The starting design was a 66-residue minibinder against a dienelactone hydrolase family protein from Kiloniella laminariae. No binding was measured, and all structures and effects described here are computational predictions.

Target sequence: MLVLVITDIWGRGSATDRWVLDLQKAGYEVLLLDPYEGQKRSFANETEAYTAFIECCGHEGYARRVESAVGQIAVQKPNSGLVLLGFSAGASAAWRVVGSGEKHGISHLIGFYPGQIRNNLGLSPGCPVTLIFPAAEDHFSVDDTISALREKQEVVCFKAEGAHGFLNPLSHNYCASEAQKYTDVICAEEKILIAFDVRNAIAELVGSIMSEEERASGS

Starting design: MSEERLKEYYVAARSLFGKSKPEEFEEFKRLFEAGDYEGASKKYREIRKDLPFVYIPTREEIEEVE

Predicted structure:
């Protein structure tokens, strides 16, 4: 089982290194996609990181890179299962790919705080999608976004206690305790990143009721 | 270029290209085994130039490289 980690605007760094290590301990092969060709970049703040992201690829270009990556993975690693794990801009880019109407062989998309998803809510994903939103976003209503997404059969949404970027130490919203909770749940030893198991584990963590449509027989 | 970094390239090249581009991988391997680390590094970057992602080796895979 392969995991493609799709970074936020900060690119490769300590946060992604931690995710990679924990996923490898759980028995996954890990591929990494970032805006900066796998090279660690140093940014003074989020404004610099966002400027670099826009100059390197932007949101449209990042979605094209994710699509290209998934296509090339299918060639290089045929018959392997593929899970996408995306953060912020990376989650929004992955959403556009799984919702493109093309078959990509993706088993599951796990996305954290996708912001640009607000501009692509009409898409219907071709695989299970699990999205973890922050409690609030500065530029759109999280509740309205979740309401729109709940109408889609393949999508389950959760709200975390953390703010946008809570998983990344470089974000001004970083929360180490919240980050650890989600890393522990997603990277549980000997787990397969299938939608049913991941969604049950997140539901237990947040104390939220899963969507009735996504709940398997939980007896 | 550190030896550990180049071992990461070796594991990645074997995983991604060992079957799909065997002649390219064997040239990389030849350079690596001859100790031509600058040449091996350049060859790896050439082989992978069109890939938008990187393969991340495990510590165990790196340590198993001779």
């Amino acid at each position: 089982m392969l995991v493609l980690v799709i970074t936020d605007i900060w690119g490769r760094g300590s946060a992604t290194d931690r995710w990679v290590l924990d996923l490898q301990k759980a028995g996954y092969e890990v591929l990494l996609l970032d805006p900066y060709e796998g090279q660690k970049r140093s940014f003074a703040n989020e404004t610099e990181a966002y400027t670099a992201f826009i100059e390197c690829c932007g949101h449209e270009g990042y979605a094209r890179r994710v699509e290209s990556a998934v296509g090339q993975i299918a060639v290089q690693k045929p018959n392997s299962g593929l899970v996408l794990l995306g953060f912020s801009a990376g989650a929004s880019a992955a959403w556009r790919v799984v919702g493109s109407g093309e078959k990509h062989g993706i088993s599951h998309l796990i996305g954290f705080y996708p912001g640009q998803i607000r501009n692509n809510l009409g898409l219907s994903p071709g695989c299970p999608v699990t999205l973890i939103f922050p409690a609030a976003e500065d530029h759109f209503s999280v509740d309205d976004t979740i309401s729109a997404l709940r109408e889609k059969q393949e999508v389950v949404c959760f709200k975390a206690e953390g703010a946008h970027g809570f998983l990344n130490p470089l974000s001004h919203n970083y929360c180490a305790s919240e980050a650890q909770k989600y890393t522990d749940v997603i990277c549980a030893e000997e787990k397969i990143l299938i939608a049913f198991d991941v969604r049950n584990a997140i539901a237990e963590l947040v104390g939220s009721i899963m969507s009735e449509e996504e709940r398997a027989s939980g007896s | 270029m550190s030896e550990e970094r180049l071992k990461e390239y070796y594991v990645a090249a074997r995983s991604l290209f060992g079957k799909s581009k065997p002649e390219e991988f064997e040239e990389f391997k030849r350079l690596f085994e001859a100790g031509d680390y600058e040449g091996a590094s350049k060859k790896y970057r050439e082989i992978r130039k069109d890939l938008p992602f990187v393969y991340i080796p495990t510590r165990e895979e790196i340590e198993e490289v001779e």

A short binder strand and its following loop lay along a target strand, with binder V54 and I56 making backbone hydrogen bonds to target L32 and V30. Binder F53 rested against target L31, A69 and I73, while the binder's first helix reached target K77. Mutations always refer to the binder, and the parent sequence is the best design up to that step.

## Step 1: L16S/I56M/T58S

L16 had grazed target Q76, I56 had contacted target V20 and L32, and T58 lay against target Q24. The variant was predicted to be beneficial and became the parent sequence. M56 kept the backbone bonds and added nonpolar contact with target V30, while S16 and S58 behaved like their predecessors. Methionine's longer reach may have helped, although hydrogen bonds also shifted from target Q72 and K77 to Q76.

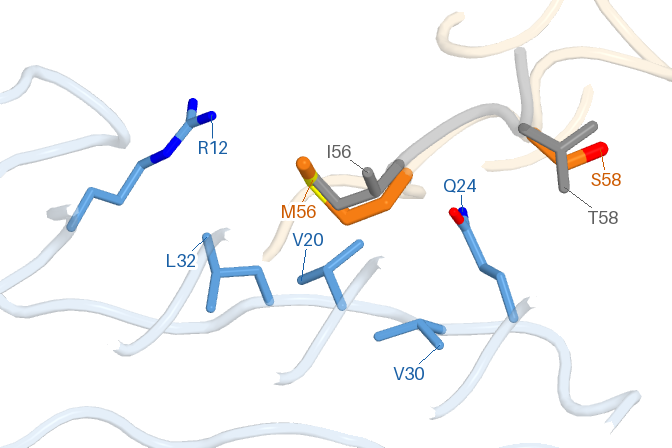
I56M/T58S near target V20, Q24, V30 and L32, with old side chains gray, new ones orange and target residues blue. Throughout, dashed lines are the polar contacts of just the one model drawn; the text follows the consensus of the predictions, so the two can differ.

## Step 2: S15K/S20G

Both serines had made backbone hydrogen bonds to target Q76, and S20 also touched target V75. Relative to the parent sequence, the variant was predicted to be a far poorer binder. K15 only brushed target E29 and K77, G20 made no lasting contact, and neighboring bonds to Q76 disappeared. Glycine's flexibility or repulsion between the lysines may have loosened this region.

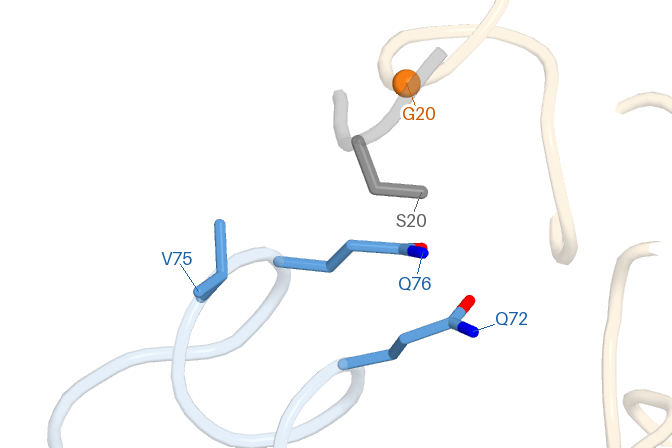
S20G beside target Q72, V75 and Q76.

## Step 3: S16A/K19E/F53R

S16 had skimmed target Q76, K19 had bonded to it through the backbone, and F53 had covered target L31, A69 and I73. The variant was expected to bind much worse. It could not be placed reliably, and a charged arginine on that nonpolar patch was one plausible cause.

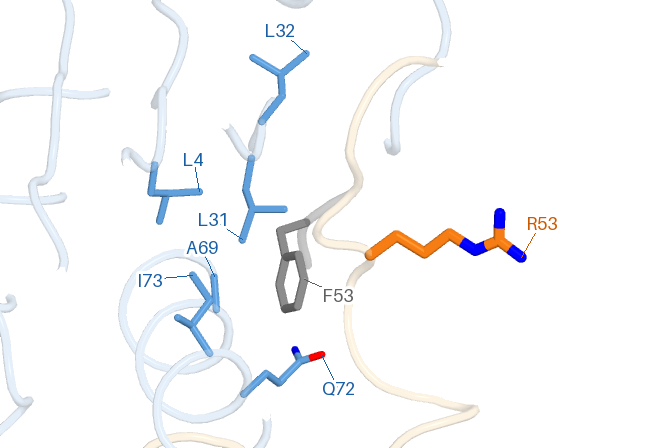
F53R near target L31, A69 and I73.

## Step 4: S16L/P52E

S16 had lain at the margin of target Q76, and P52 against target R65, S68, A69 and Q72. The prediction was an improvement, and both mutations were carried forward. The restored L16 contacted target K77, while E52 formed a salt bridge with R65 and a backbone hydrogen bond to Q72. Unlike proline, glutamate has a backbone NH to donate, which may have helped alongside either side-chain contact.

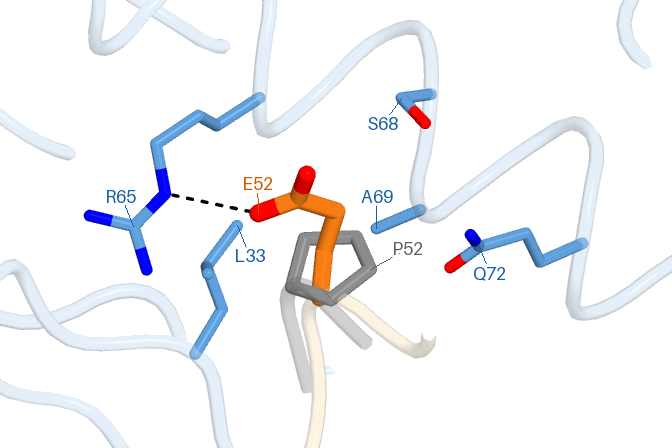
P52E beside target R65, S68, A69 and Q72.

## Step 5: E52D/F53M/E61D

E52 had paired with target R65, F53 had occupied the nonpolar patch, and E61 had sat near the like-charged target E29. Computed binding fell relative to the parent sequence. D52 hydrogen-bonded to target S68 and Q72 but no longer reached R65, and M53 kept the patch but lost Q72. D61 drew away from E29, a relief that apparently did not offset the other changes.

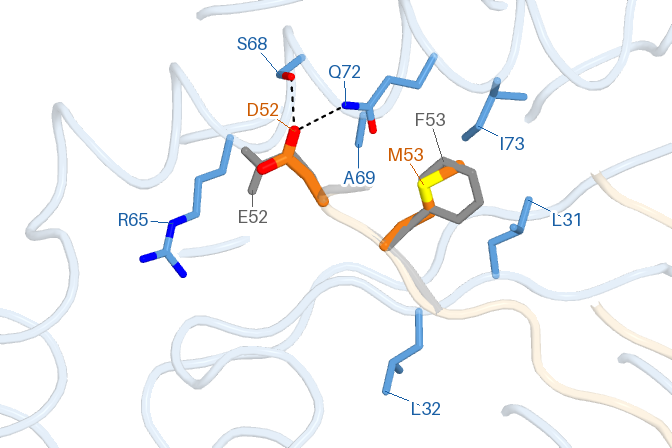
E52D/F53M near target L31, R65, S68 and I73.

## Step 6: S15T/Y55L

S15 had hydrogen-bonded to target K77, and Y55 had bonded to target E29 while resting on L31. The variant was predicted to be detrimental. L55 retained L31 but had no hydroxyl for E29, T15 hardly reached K77, and nearby contacts with target Q76 lapsed. Loss of these polar links probably contributed.

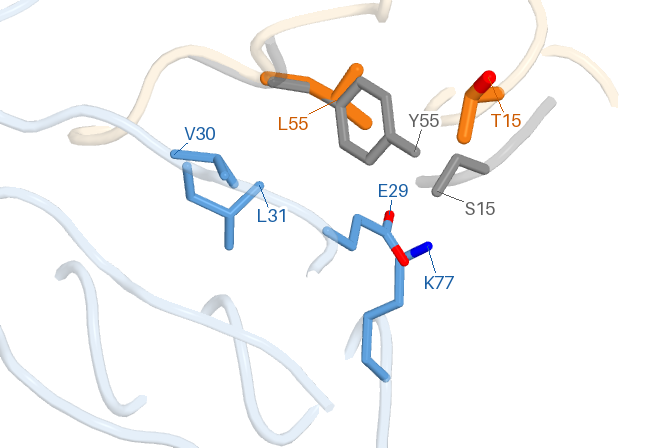
Y55L/S15T near target E29, L31 and K77.

## Step 7: L16P/E61Y

L16 had leaned on target K77, and E61 had been close to target E29. Against the parent sequence, this pair gave a far poorer predicted binder. No dependable complex emerged, perhaps because proline disturbed the first helix.

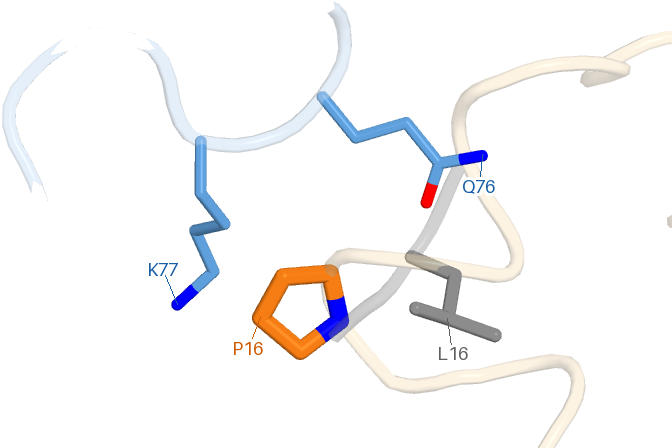
L16P beside target Q76 and K77.

## Step 8: L16T/F53Y/V54L

L16 had contacted target K77, F53 the nonpolar patch and target Q72, and V54 the backbone of target L32. The variant probably bound much worse, according to the prediction. Its position was uncertain, so no contact explained the result, although replacing the strand-favoring valine may have weakened the pairing.

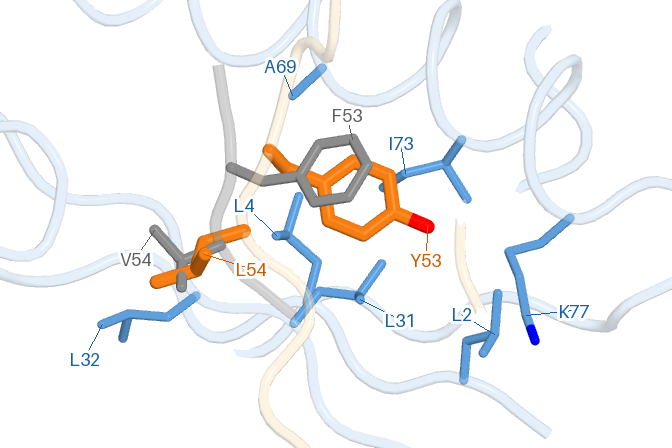
F53Y/V54L laid onto the parent's pose, near target L31, L32, A69 and I73.

## Step 9: F53L/S58Q

F53 had spanned target L31, A69, Q72 and I73, and S58 had touched target Q24. The computed result was a large setback. No trustworthy arrangement was found. Leucine may have covered the patch less well than a ring, but glutamine's contribution could not be separated.

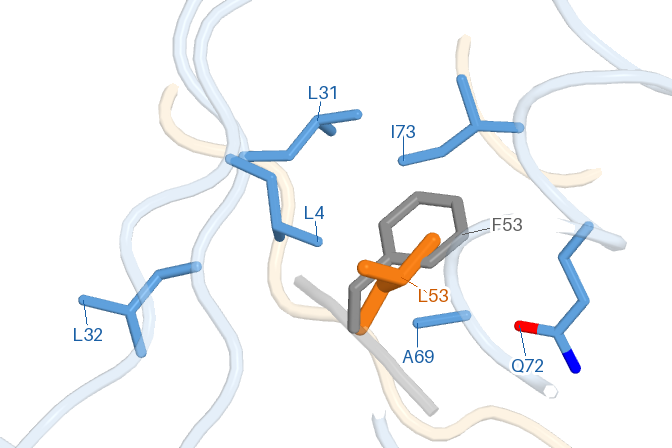
F53L near target L31, A69, Q72 and I73.

## Step 10: D50P/F53P/Y55F

D50 had made a backbone bond to target Q72, F53 had filled the nonpolar patch, and Y55 had bonded to target E29. Predicted binding dropped sharply from that of the parent sequence. The binder's placement was unresolved. Proline suits strands poorly and phenylalanine lacks tyrosine's hydroxyl, so several causes were plausible.

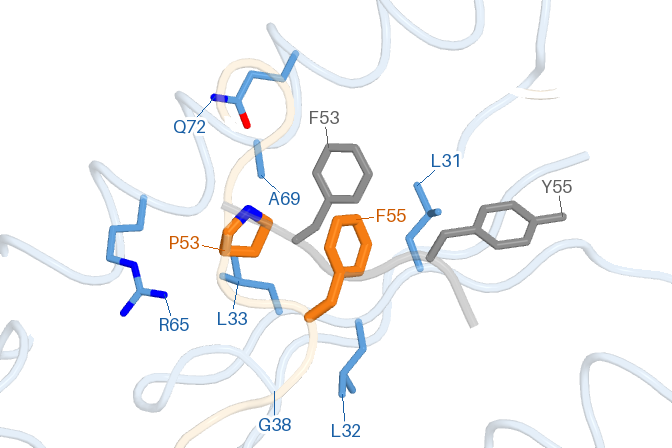
F53P/Y55F laid onto the parent's pose, near target L31, L32 and A69.

## Step 11: L16Y/L51I

L16 had rested on target K77, and L51 on target Q72. The variant was computed to be strongly detrimental. Y16 gained a hydrogen bond to target E29 and contact with L31 and Q76, but I51 nearly left Q72, and binder S15, F17 and S58 lost interactions. The bulky ring may have won its contacts by displacing the rest of the binder.

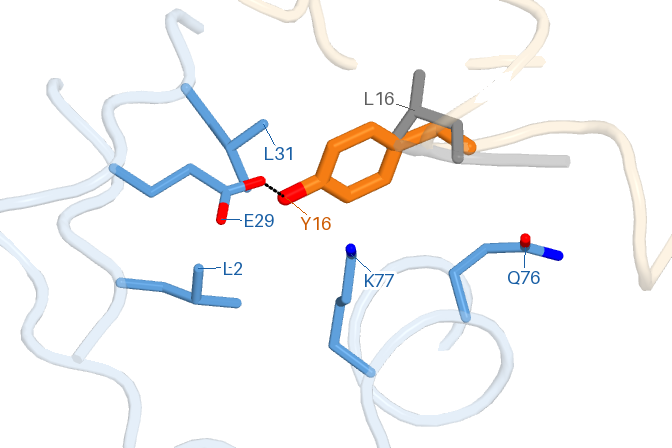
L16Y among target E29, L31, Q76 and K77.

## Step 12: L51N/E52L

L51 had lain against target Q72, and E52 had formed the salt bridge with target R65. This variant was predicted to be a better binder and became the parent sequence. N51 hydrogen-bonded to target Q76, while L52 contacted R65 and S68 and kept the backbone bond to Q72. The salt bridge thus appeared dispensable, perhaps because leucine could lie along arginine's aliphatic stem while asparagine supplied a new polar link.

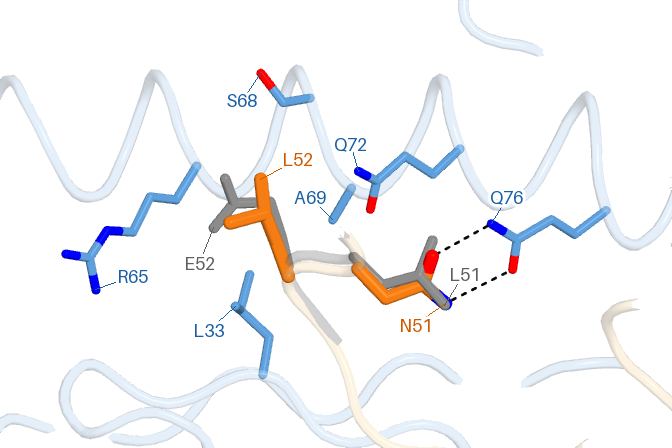
E52L/L51N near target R65, S68, Q72 and Q76.

## Step 13: L52N/F53Y/M56V

L52 had touched target R65 and S68, F53 the nonpolar patch, and M56 target R12, V20, V30 and L32. The variant was expected to bind worse. N52 bonded to the backbone of R65 and Y53 to target Q76, but V56 kept only V20 of those four side-chain contacts. The new hydrogen bonds may not have repaid the lost packing.

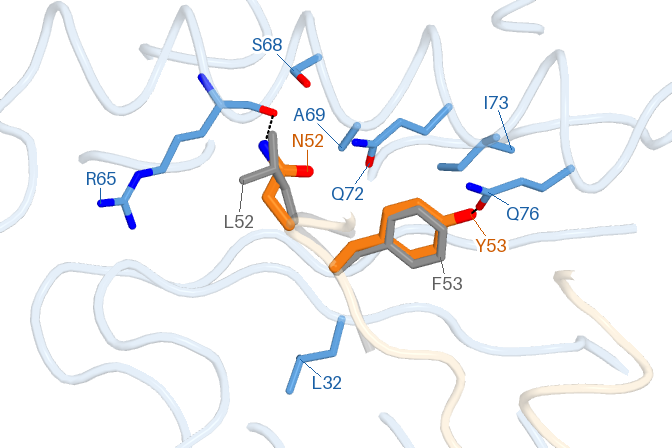
F53Y/L52N near target R65, A69, I73 and Q76.

## Step 14: P57R/S58E

P57 had made a backbone bond to target Q24, and S58 had rested against the same residue. The prediction was a major setback. No reliable binding mode remained, possibly because the loop needed proline's rigidity or a small residue beside it.

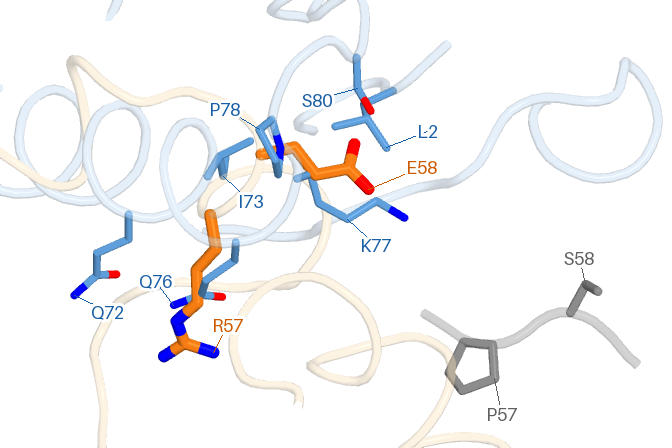
S58E/P57R laid onto the parent's pose, with target Q72, I73, Q76 and K77 drawn.

## Step 15: F17L/F53Y

F17 had contacted target Q76, and F53 target L31, A69 and I73. Modelled binding fell far below that of the parent sequence. Y53 again bonded to Q76 but left A69 for Q72, while L17 lost steady contact and binder L16 parted from target K77. The first helix seemed to have lost its hold, though either mutation could have been responsible.

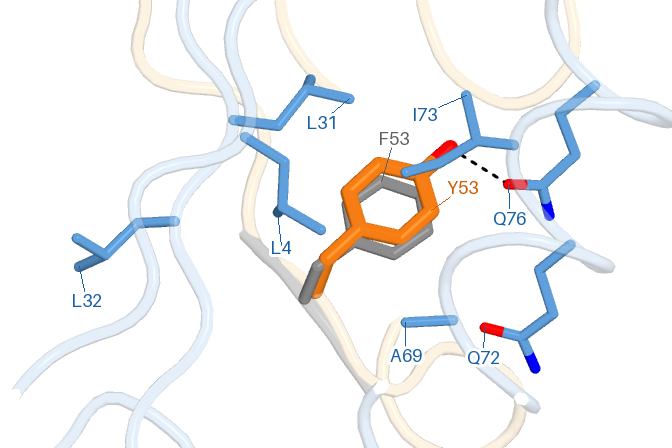
F53Y near target L31, Q72, I73 and Q76.

## Final design and target preferences

The best design came from step 12 and differed from the start by L51N/P52L/I56M/T58S. It was predicted to bind far better than the start, with a confidently modelled interface.

Final design: MSEERLKEYYVAARSLFGKSKPEEFEEFKRLFEAGDYEGASKKYREIRKDNLFVYMPSREEIEEVE

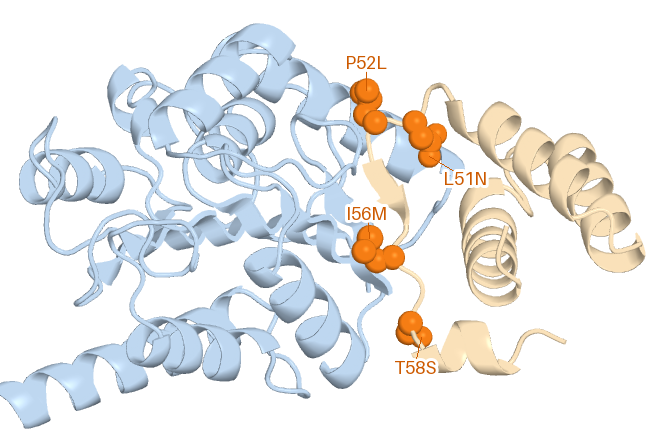
The final complex, with the target pale blue, the binder pale orange and side chains that differ from the start as orange spheres.

Because every step combined mutations, individual preferences remained inferences. The predictions favored backbone pairing of binder positions 54 and 56 with target L32 and V30, phenylalanine at 53 on target L31, A69 and I73, and tyrosine at 55 to reach target E29. They also favored a long nonpolar side chain at 56 and proline followed by a small residue beside target Q24. Leucine or glutamate at 52 suited target R65, and asparagine at 51 offered a hydrogen bond to target Q76. Binder S15, L16, F17 and S20 completed the interface around target Q76 and K77.

The predictions argued against replacing F53, since every variant that did so fared worse. They also disfavored short polar residues at 52, proline in the first helix or the strand, glycine at 20, and added bulk at 16 that came at the cost of neighboring contacts.